# Shaping an antibody interface against YhbH

The target is the ribosome hibernation protein YhbH from Flavobacteriaceae, and the sequence used here may represent one domain of it. The binding site spans a face of its beta sheet and a neighbouring helix.

Target sequence: MQIIYEYHDVSASSSLEAIAKDKLESLQKKFNFVHRADVFFKVQNRTDDKEQICDIRLSLPGPRIFASTHAETFEAAIAETIRDLEIQLNKTKDKMGAR

The binder is an antibody Fv, made of the variable domains of a heavy chain (HC) and a light chain (LC).

Starting design: VH: EVQLVQSGAEVKKPGSSVKVSCKASGGSIRNYNISWVRQAPGQGLEWMGVILIYYEYTNYAQKFQGRVTITADESTSTAYMELSSLRSEDTAVYYCARAELRKPRGLALDYWGQGTLVTVSS VL: NFMLTQPHSVSESPGKTVTISCTRSSGSIGKYSVQWYQQRPGSAPTTVIYDFNKRPSGVPDRFSGSIDSSSNSASLTISGLKTEDEADYYCQSGNDNPTVAVFGGGTKLTVL

This is the structural model for those sequences.
């Protein structure tokens, strides 16, 4: 699977990329029709609120799928975003199987 | 402050297509998400879809999948909604709105365009 | 998927308080953000509540929002009703796909 990383107001991090890559490769083993992931790391700072954001767009046959998570850590945001993508991928796989 | 200005009213024949524009006043829309919502005469609001411009991602309501295309042109700060194979029941006011991803999950619409009346008649 | 059910109409006298309900058919009301929109006749909608209970700048504090997990519903409360509050009101929420919006059927508020 091809994985592209983008950063918005966040320094690039090989440790975050390793965490995301591990989870995305595990996801692809279950859903082998996924051929590309675009991973976006962002921060949103407010006076009394700091949010770390992981957004992921998956490319597959048919429409792309997208998930977004705001969390206190990037690690938590990655994990939840991957979980949300898995839910969507299960629905996509069921539609493919019903044909 | 954000202002969204839509193109003018249109009259269309059944089977044709319409493309409505939505221009952001005074700035770039690169970091915007733009959602499209329609309202048939005497009816409620009906969500059509959204474009996340920065992410080059679109999502459409199932009812419109295959007939609707939402696009954006960053150089003109303009989003577009195109609806094909028009029928009389597509007669409605079409709104664009800026959308934000919320915590917990959802789209929130915070700035609405003025609306564009599209009439489909033979 | 799910539906948001609103009463078709509500009415109340100027100066009084009205509450408009929005009941979610499946999934927990608090898991997905809830917005409220006001639409006066002939006008585009405007946002009066987002994220359950937050007001955009310029919306009077007599507009408030809440949720109730036991009834799986959201509510828009308007206190000190004014004749200018006469409008259609829509709730809106989403699902596990963060890029989806679903509207309630709308409620016509009459101020008598």
């Amino acid at each position: 699977m091809q994985i592209i990383y983008e950063y918005h107001d966040v320094s690039a991090s090989s440790s975050l990329e390793a965490i995301a890559k591990d989870k995305l490769e595990s996801l692809q083993k279950k859903f082998n029709f996924v051929h590309r992931a675009d991973v976006f790391f962002k921060v949103q700072n407010r006076t009394d609120d700091k949010e770390q954001i992981c957004d992921i767009r998956l490319s597959l046959p048919g429409p792309r799928i997208f998930a977004s998570t705001h969390a206190e850590t990037f690690e938590a945001a990655i994990a939840e975003t991957i979980r949300d993508l898995e839910i969507q991928l299960n629905k996509t796989k069921d539609k493919m199987g019903a044909r | 402050e954000v202002q969204l200005v839509q193109s003018g009213a249109e009259v269309k024949k059944p089977g044709s297509s319409v493309k409505v524009s939505c221009k952001a006043s005074g700035g770039s829309i690169r970091n915007y998400n733009i959602s499209w919502v329609r309202q048939a005469p005497g009816q409620g609001l009906e969500w059509m879809g959204v474009i996340l411009i920065y992410y080059e991602y679109t999502n459409y309501a199932q009812k419109f999948q295959g007939r609707v295309t939402i696009t954006a042109d960053e150089s003109t700060s303009t989003a577009y909604m195109e609806l094909s194979s028009l029928r009389s029941e597509d007669t409605a006011v079409y709104y664009c709105a800026r959308a934000e991803l919320r915590k917990p999950r959802g789209l929130a619409l915070d700035y609405w365009g003025q609306g564009t009346l599209v009439t489909v008649s033979s | 998927n799910f539906m948001l059910t609103q009463p078709h109409s509500v009415s109340e006298s100027p100066g009084k308080t009205v509450t408009i309900s929005c009941t979610r058919s499946s999934g927990s009301i608090g898991k997905y953000s809830v917005q409220w929109y006001q639409q006066r006749p002939g006008s585009a909608p405007t946002t009066v509540i987002y994220d359950f209970n937050k007001r955009p700048s310029g919306v009077p504090d007599r507009f408030s929002g809440s949720i109730d997990s036991s009834s799986n519903s959201a509510s828009l409360t308007i206190s000190g009703l004014k004749t200018e509050d006469e409008a259609d009101y829509y709730c809106q929420s989403g699902n596990d796909n963060p890029t989806v919006a679903v509207f309630g059927g709308g409620t016509k508020l009459t101020v008598l």

Numbering runs sequentially along each chain. Binder residues are labelled HC or LC, and unlabelled residues belong to the target. All structures and binding outcomes here are computed predictions, with no experiments behind them.

In the starting model, target Phe66 is surrounded by side chains from the binder loops CDR-H2, CDR-H3 and CDR-L3. HC Tyr54 and HC Tyr55 cover the sheet around Phe40, while HC Arg105 reaches Glu80 and Asp84 on the helix. Each trial mutates the working design, meaning the best so far, and is compared with it.

## Trial 1: HC Y57F

With HC Y57F in CDR-H2, computed binding goes up. The tyrosine rests against Arg57, Arg64, Ile65 and Phe66, and phenylalanine keeps all but the Arg57 contact. The lost hydroxyl has no hydrogen bond to the target, so a plain ring may offer similar packing without the cost of shielding a polar group from water. HC Phe57 joins the working design.

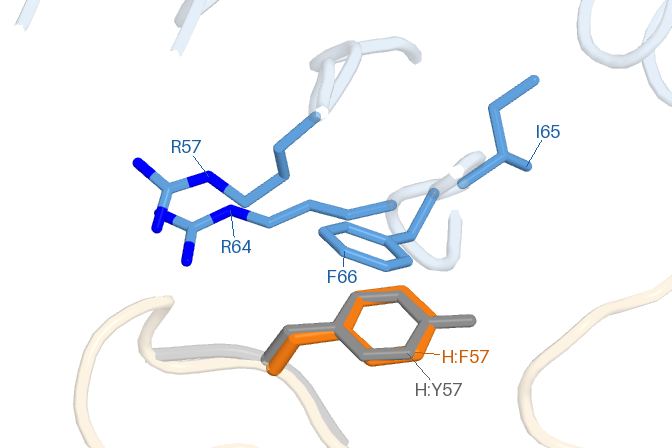
HC Y57F is shown with the old side chain in gray, the new one in orange, and target Arg57, Arg64, Ile65 and Phe66 in blue. These views use one predicted model apiece and draw its polar contacts as dashes; only those that persist from model to model count as bonds in the text.

## Trial 2: HC L52F

HC L52F, also in CDR-H2, is expected to hurt. Both side chains lie against Phe66, so the contacts alone do not explain the result. A larger, stiffer ring may fit less easily among the residues already gathered there. HC Leu52 stays.

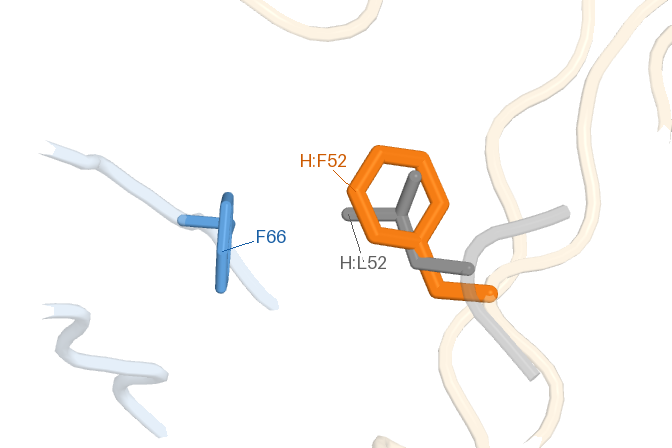
HC L52F is shown beside target Phe66.

## Trial 3: HC E56M

The CDR-H2 mutation HC E56M leaves predicted affinity about the same. Glutamate and methionine both hydrogen-bond to Arg64 through their backbone, which probably explains why removing the side chain's charge matters little. The mutation is not kept.

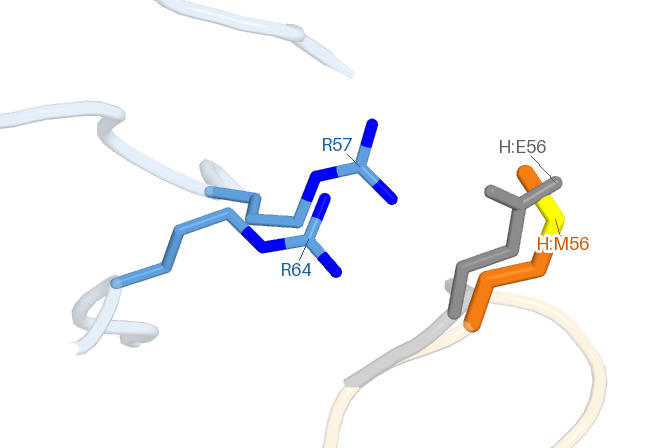
HC E56M is shown with target Arg57 and Arg64.

## Trial 4: HC E100Q and HC R102N

Combining HC E100Q and HC R102N in CDR-H3 has a roughly neutral predicted effect. HC Glu100 forms a salt bridge with Arg46, whereas glutamine has no lasting target contact. Meanwhile HC Asn102 hydrogen-bonds to Arg46, replacing an arginine with no stable partner, and LC Asp51 gains a salt bridge to the same residue. These exchanges may cancel out. Neither mutation is retained.

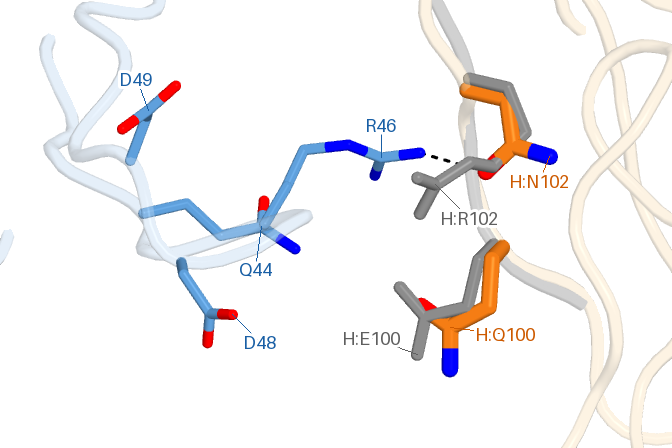
HC E100Q and HC R102N are shown with target Gln44, Arg46, Asp48 and Asp49.

## Trial 5: LC T99I

Predicted affinity falls with LC T99I in CDR-L3. Isoleucine touches Phe66 as threonine does, but neighbouring LC Pro98 loses its contact with Ala67. A more hydrophobic side chain often suits an aromatic partner, yet here the added bulk may nudge the loop out of place. LC Thr99 remains.

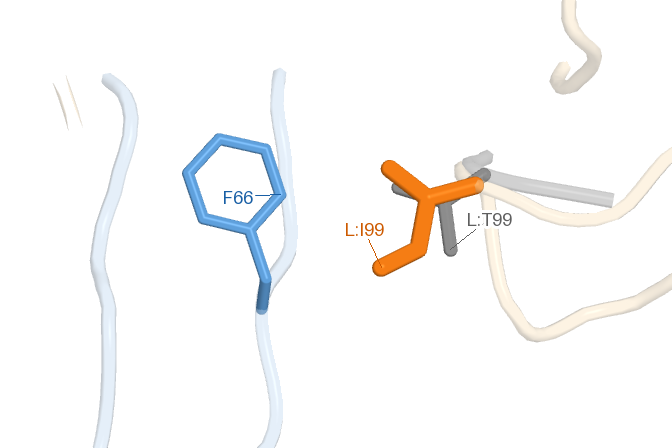
LC T99I is shown next to target Phe66.

## Trial 6: LC D96Y

LC D96Y in CDR-L3 is expected to help. Aspartate only grazes Ile87, while tyrosine lies along the helix against Ile87, Gln88 and Lys91. A broad ring can cover both an isoleucine and the carbon stems of polar side chains, which plausibly accounts for the gain. LC Tyr96 is carried forward.

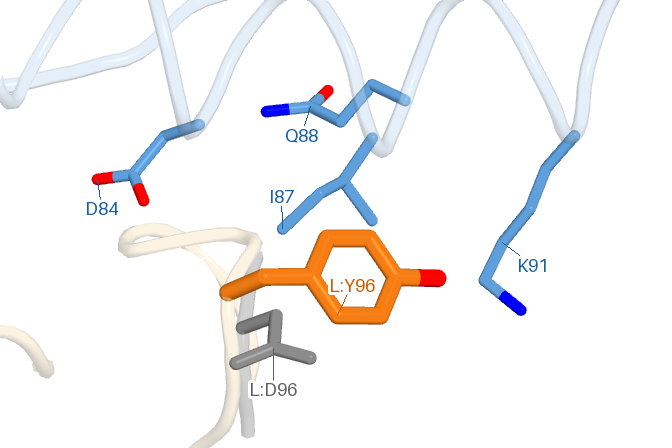
LC D96Y is shown with target Asp84, Ile87, Gln88 and Lys91.

## Trial 7: LC Y96Q and LC P98Y

When LC Y96Q and LC P98Y are made together in CDR-L3, computed binding goes down. LC Gln96 still meets Ile87 but misses Gln88 and Lys91. LC Tyr98 trades proline's Ala67 contact for packing against Ser68 and a hydrogen bond to its backbone. Elsewhere, packing is lost between HC Arg105 and Asp84, and between LC Thr99 and Phe66. The losses seem to outweigh the new bond, though neither mutation can be blamed alone. Both are dropped.

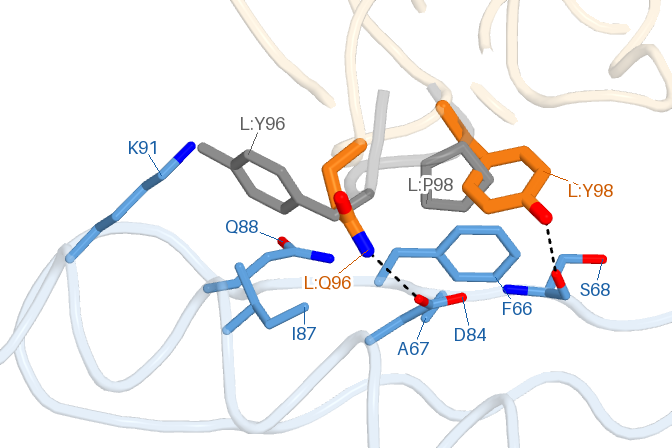
LC Y96Q and LC P98Y are shown with target residues including Phe66, Ala67, Ser68, Ile87, Gln88 and Lys91.

## Trial 8: HC Y32L and LC Y96D

The predicted effect of HC Y32L together with LC Y96D is negative. HC position 32, in CDR-H1, has no persistent target contact with either side chain. LC Asp96 touches Ile87 and forms a salt bridge with Lys91, but gives up the ring's wider coverage of the helix. This agrees with trial 6, although an indirect effect of the HC mutation cannot be excluded. The working design is unchanged.

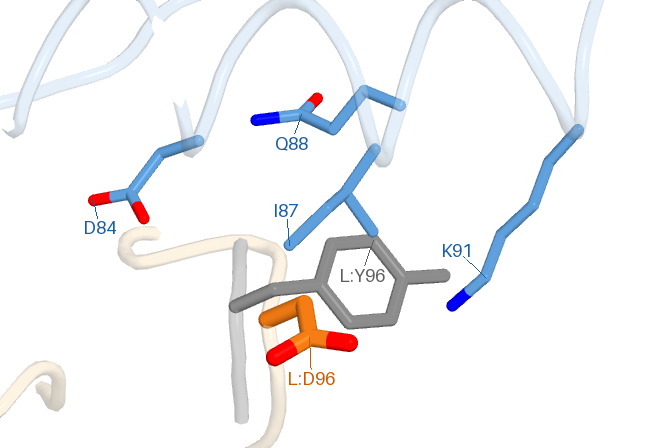
LC Y96D is shown with target Asp84, Ile87, Gln88 and Lys91.

## Trial 9: HC R105H

Computed binding holds about level with HC R105H in CDR-H3. Arginine forms salt bridges with Glu80 and Asp84. Histidine, shorter and usually uncharged, instead hydrogen-bonds to Asp84 and the backbone of Ser68. The new bonds may make up for the lost charge pairing, but HC Arg105 stays in place.

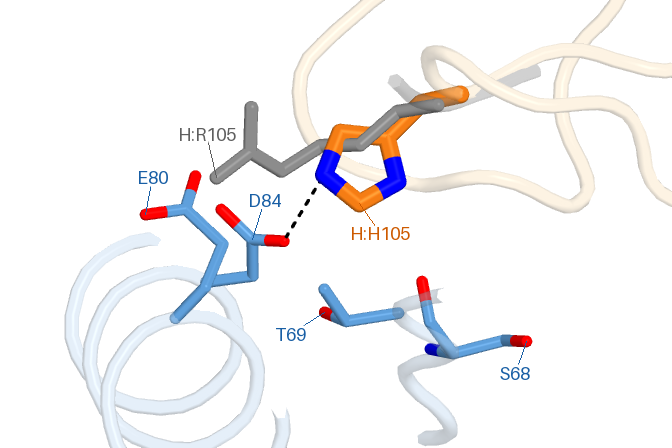
HC R105H is shown with target Ser68, Thr69, Glu80 and Asp84.

## Trial 10: HC R105K

With HC R105K at the same position, predicted affinity rises. Lysine preserves the salt bridges to Glu80 and Asp84, shifts its packing from Asp84 to Glu80, and adds hydrogen bonds to Thr69 and the Ser68 backbone. Its compact charged tip seems able to serve helix and strand at once, combining what arginine and histidine each offer. LC Tyr96 also gains a hydrogen bond to Lys91, and LC Pro98 meets Phe66. The working design takes HC Lys105.

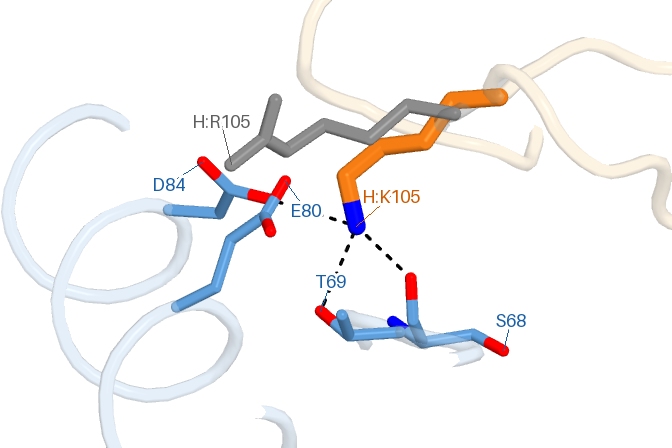
HC R105K is shown among target Ser68, Thr69, Glu80 and Asp84.

## Trial 11: HC F57T

HC F57T in CDR-H2 sends computed binding down. Phenylalanine sits against Arg64, Ile65 and Phe66, whereas threonine merely brushes Arg57, Arg64 and Phe66. The salt bridge from HC Lys105 to Glu80 also disappears. Taken with trial 1, this suggests that the position needs a large nonpolar surface, so HC Phe57 is retained.

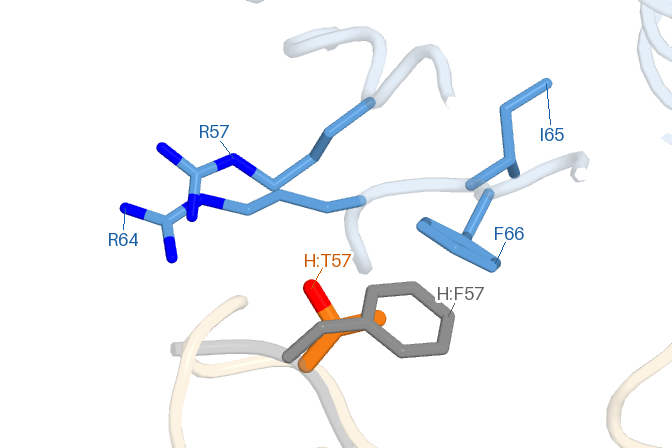
HC F57T is shown with target Arg57, Arg64, Ile65 and Phe66.

## Trial 12: HC P104R

HC P104R in CDR-H3 is expected to make little difference. Neither residue engages the target consistently. Adjacent HC Lys103 gains a salt bridge with Glu51 while LC Tyr96 loses its hydrogen bond to Lys91, perhaps an even trade. The proline stays.

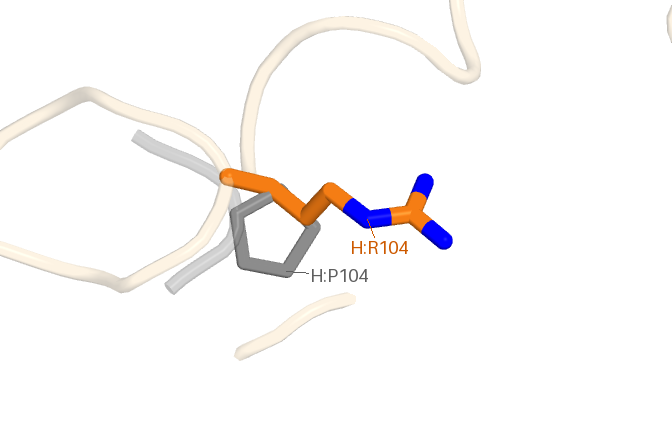
HC P104R is shown with no target residue near enough to be drawn.

## Trial 13: LC P98L

For LC P98L in CDR-L3, the predicted effect is negative. Proline lies along Phe66, Ala67 and Ser68, but leucine reaches only Ala67. LC Thr99 loses Phe66 as well, and LC Tyr96 loses its hydrogen bond to Lys91. A potentially repulsive approach of HC Arg102 to Arg46 disappears, apparently without compensating. As with tyrosine in trial 7, a larger residue here may unsettle the loop. The mutation is discarded.

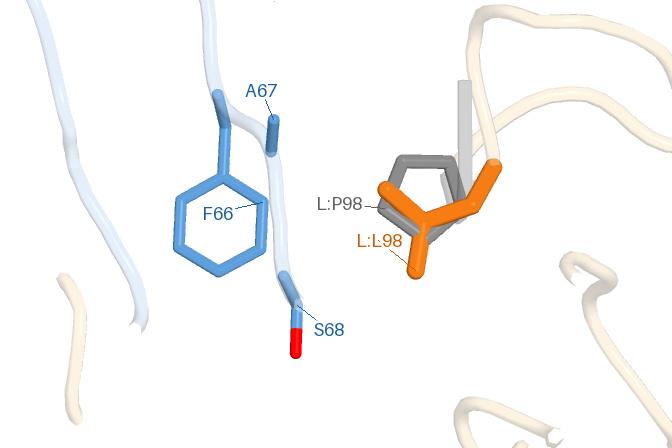
LC P98L is shown alongside target Phe66, Ala67 and Ser68.

## Trial 14: HC Y55H

Predicted affinity hardly moves with HC Y55H in CDR-H2. Histidine keeps tyrosine's contacts with Phe40 and Phe66, its hydrogen bonds to Lys42 and Asp55, and the bond from its backbone to Arg57. Only the packing against Asp55 goes, so either polar ring appears able to fill this role. The working design keeps HC Tyr55.

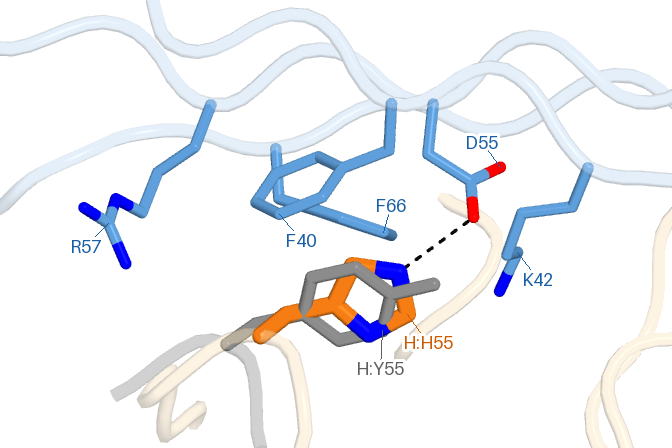
HC Y55H is shown with target Phe40, Lys42, Asp55, Arg57 and Phe66.

## Trial 15: LC T99R

With LC T99R in CDR-L3, computed binding goes down sharply. Arginine still touches Phe66, and the contact changes appear elsewhere. HC Lys105 loses its hydrogen bonds to Ser68 and Thr69, while LC Tyr96 leaves Gln88 and gains packing and a hydrogen bond with Asp84. Accommodating a long, charged side chain may disturb both chains, in keeping with the milder penalty for isoleucine. LC Thr99 is kept.

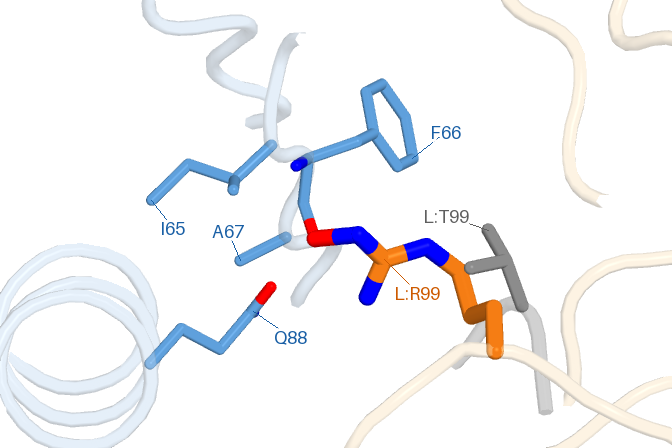
LC T99R is shown with target Ile65, Phe66, Ala67 and Gln88.

## Trial 16: HC L101I and LC P98A

Pairing HC L101I in CDR-H3 with LC P98A in CDR-L3 has a positive predicted effect. HC Leu101 touches Phe66, whereas isoleucine settles against Ser68 and His70. LC Ala98 gives up most of proline's contact with the strand and only skims Ser68. HC Lys103 gains contact with Ala71 and LC Tyr96 with Asp84, while HC Lys105 loses its packing against Glu80 but keeps the salt bridge. The altered branching and smaller side chain may let the loops seat better, though their contributions cannot be separated. Both mutations are kept.

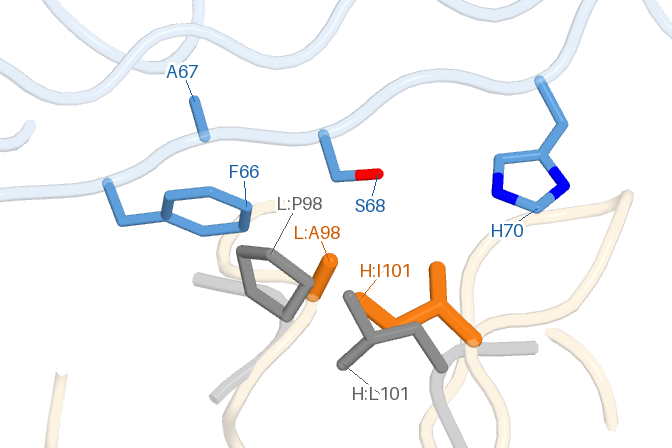
HC L101I and LC P98A are shown with target Phe66, Ala67, Ser68 and His70.

## The final design

The best design overall comes from trial 16 and carries HC Y57F, HC L101I, HC R105K, LC D96Y and LC P98A. Its predicted binding is far better than that of the starting design, and its interface is modelled with confidence.

Final design: VH: EVQLVQSGAEVKKPGSSVKVSCKASGGSIRNYNISWVRQAPGQGLEWMGVILIYYEFTNYAQKFQGRVTITADESTSTAYMELSSLRSEDTAVYYCARAEIRKPKGLALDYWGQGTLVTVSS VL: NFMLTQPHSVSESPGKTVTISCTRSSGSIGKYSVQWYQQRPGSAPTTVIYDFNKRPSGVPDRFSGSIDSSSNSASLTISGLKTEDEADYYCQSGNYNATVAVFGGGTKLTVL

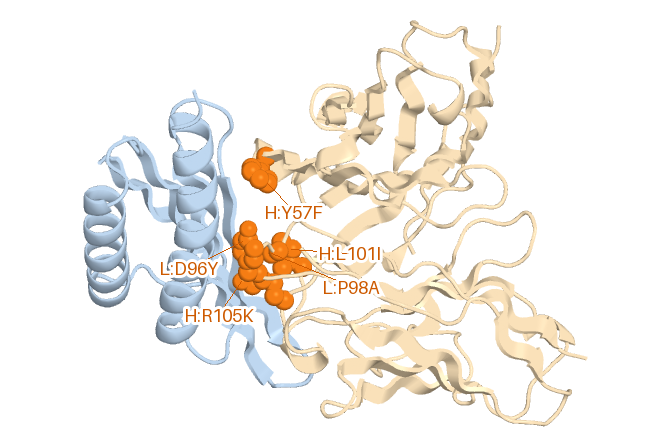
The whole final complex is shown with the target in pale blue, the binder in pale orange, and side chains that differ from the start as orange spheres.

## What this target wants from a binder

On the sheet, the predictions favor a close fit around Phe66, with leucine at HC 52, a nonpolar aromatic ring at HC 57 and a small threonine at LC 99. Toward Phe40, polar rings combine packing with hydrogen bonds: HC Tyr54 bonds to Glu6, and either tyrosine or histidine at HC 55 bonds to Lys42 and Asp55.

On the helix, they favor tyrosine at LC 96 to cover the surface around Ile87, and lysine at HC 105 to link Glu80 and Asp84 with Ser68 and Thr69 on the strand. Isoleucine at HC 101 and alanine at LC 98 are supported as a pair.

The predictions argue against extra bulk at HC 52, LC 98 and LC 99, above all arginine at LC 99, and against removing the ring at HC 57 or LC 96. The substitutions tried at HC 56, HC 104, and HC 100 with HC 102 make little difference to computed binding.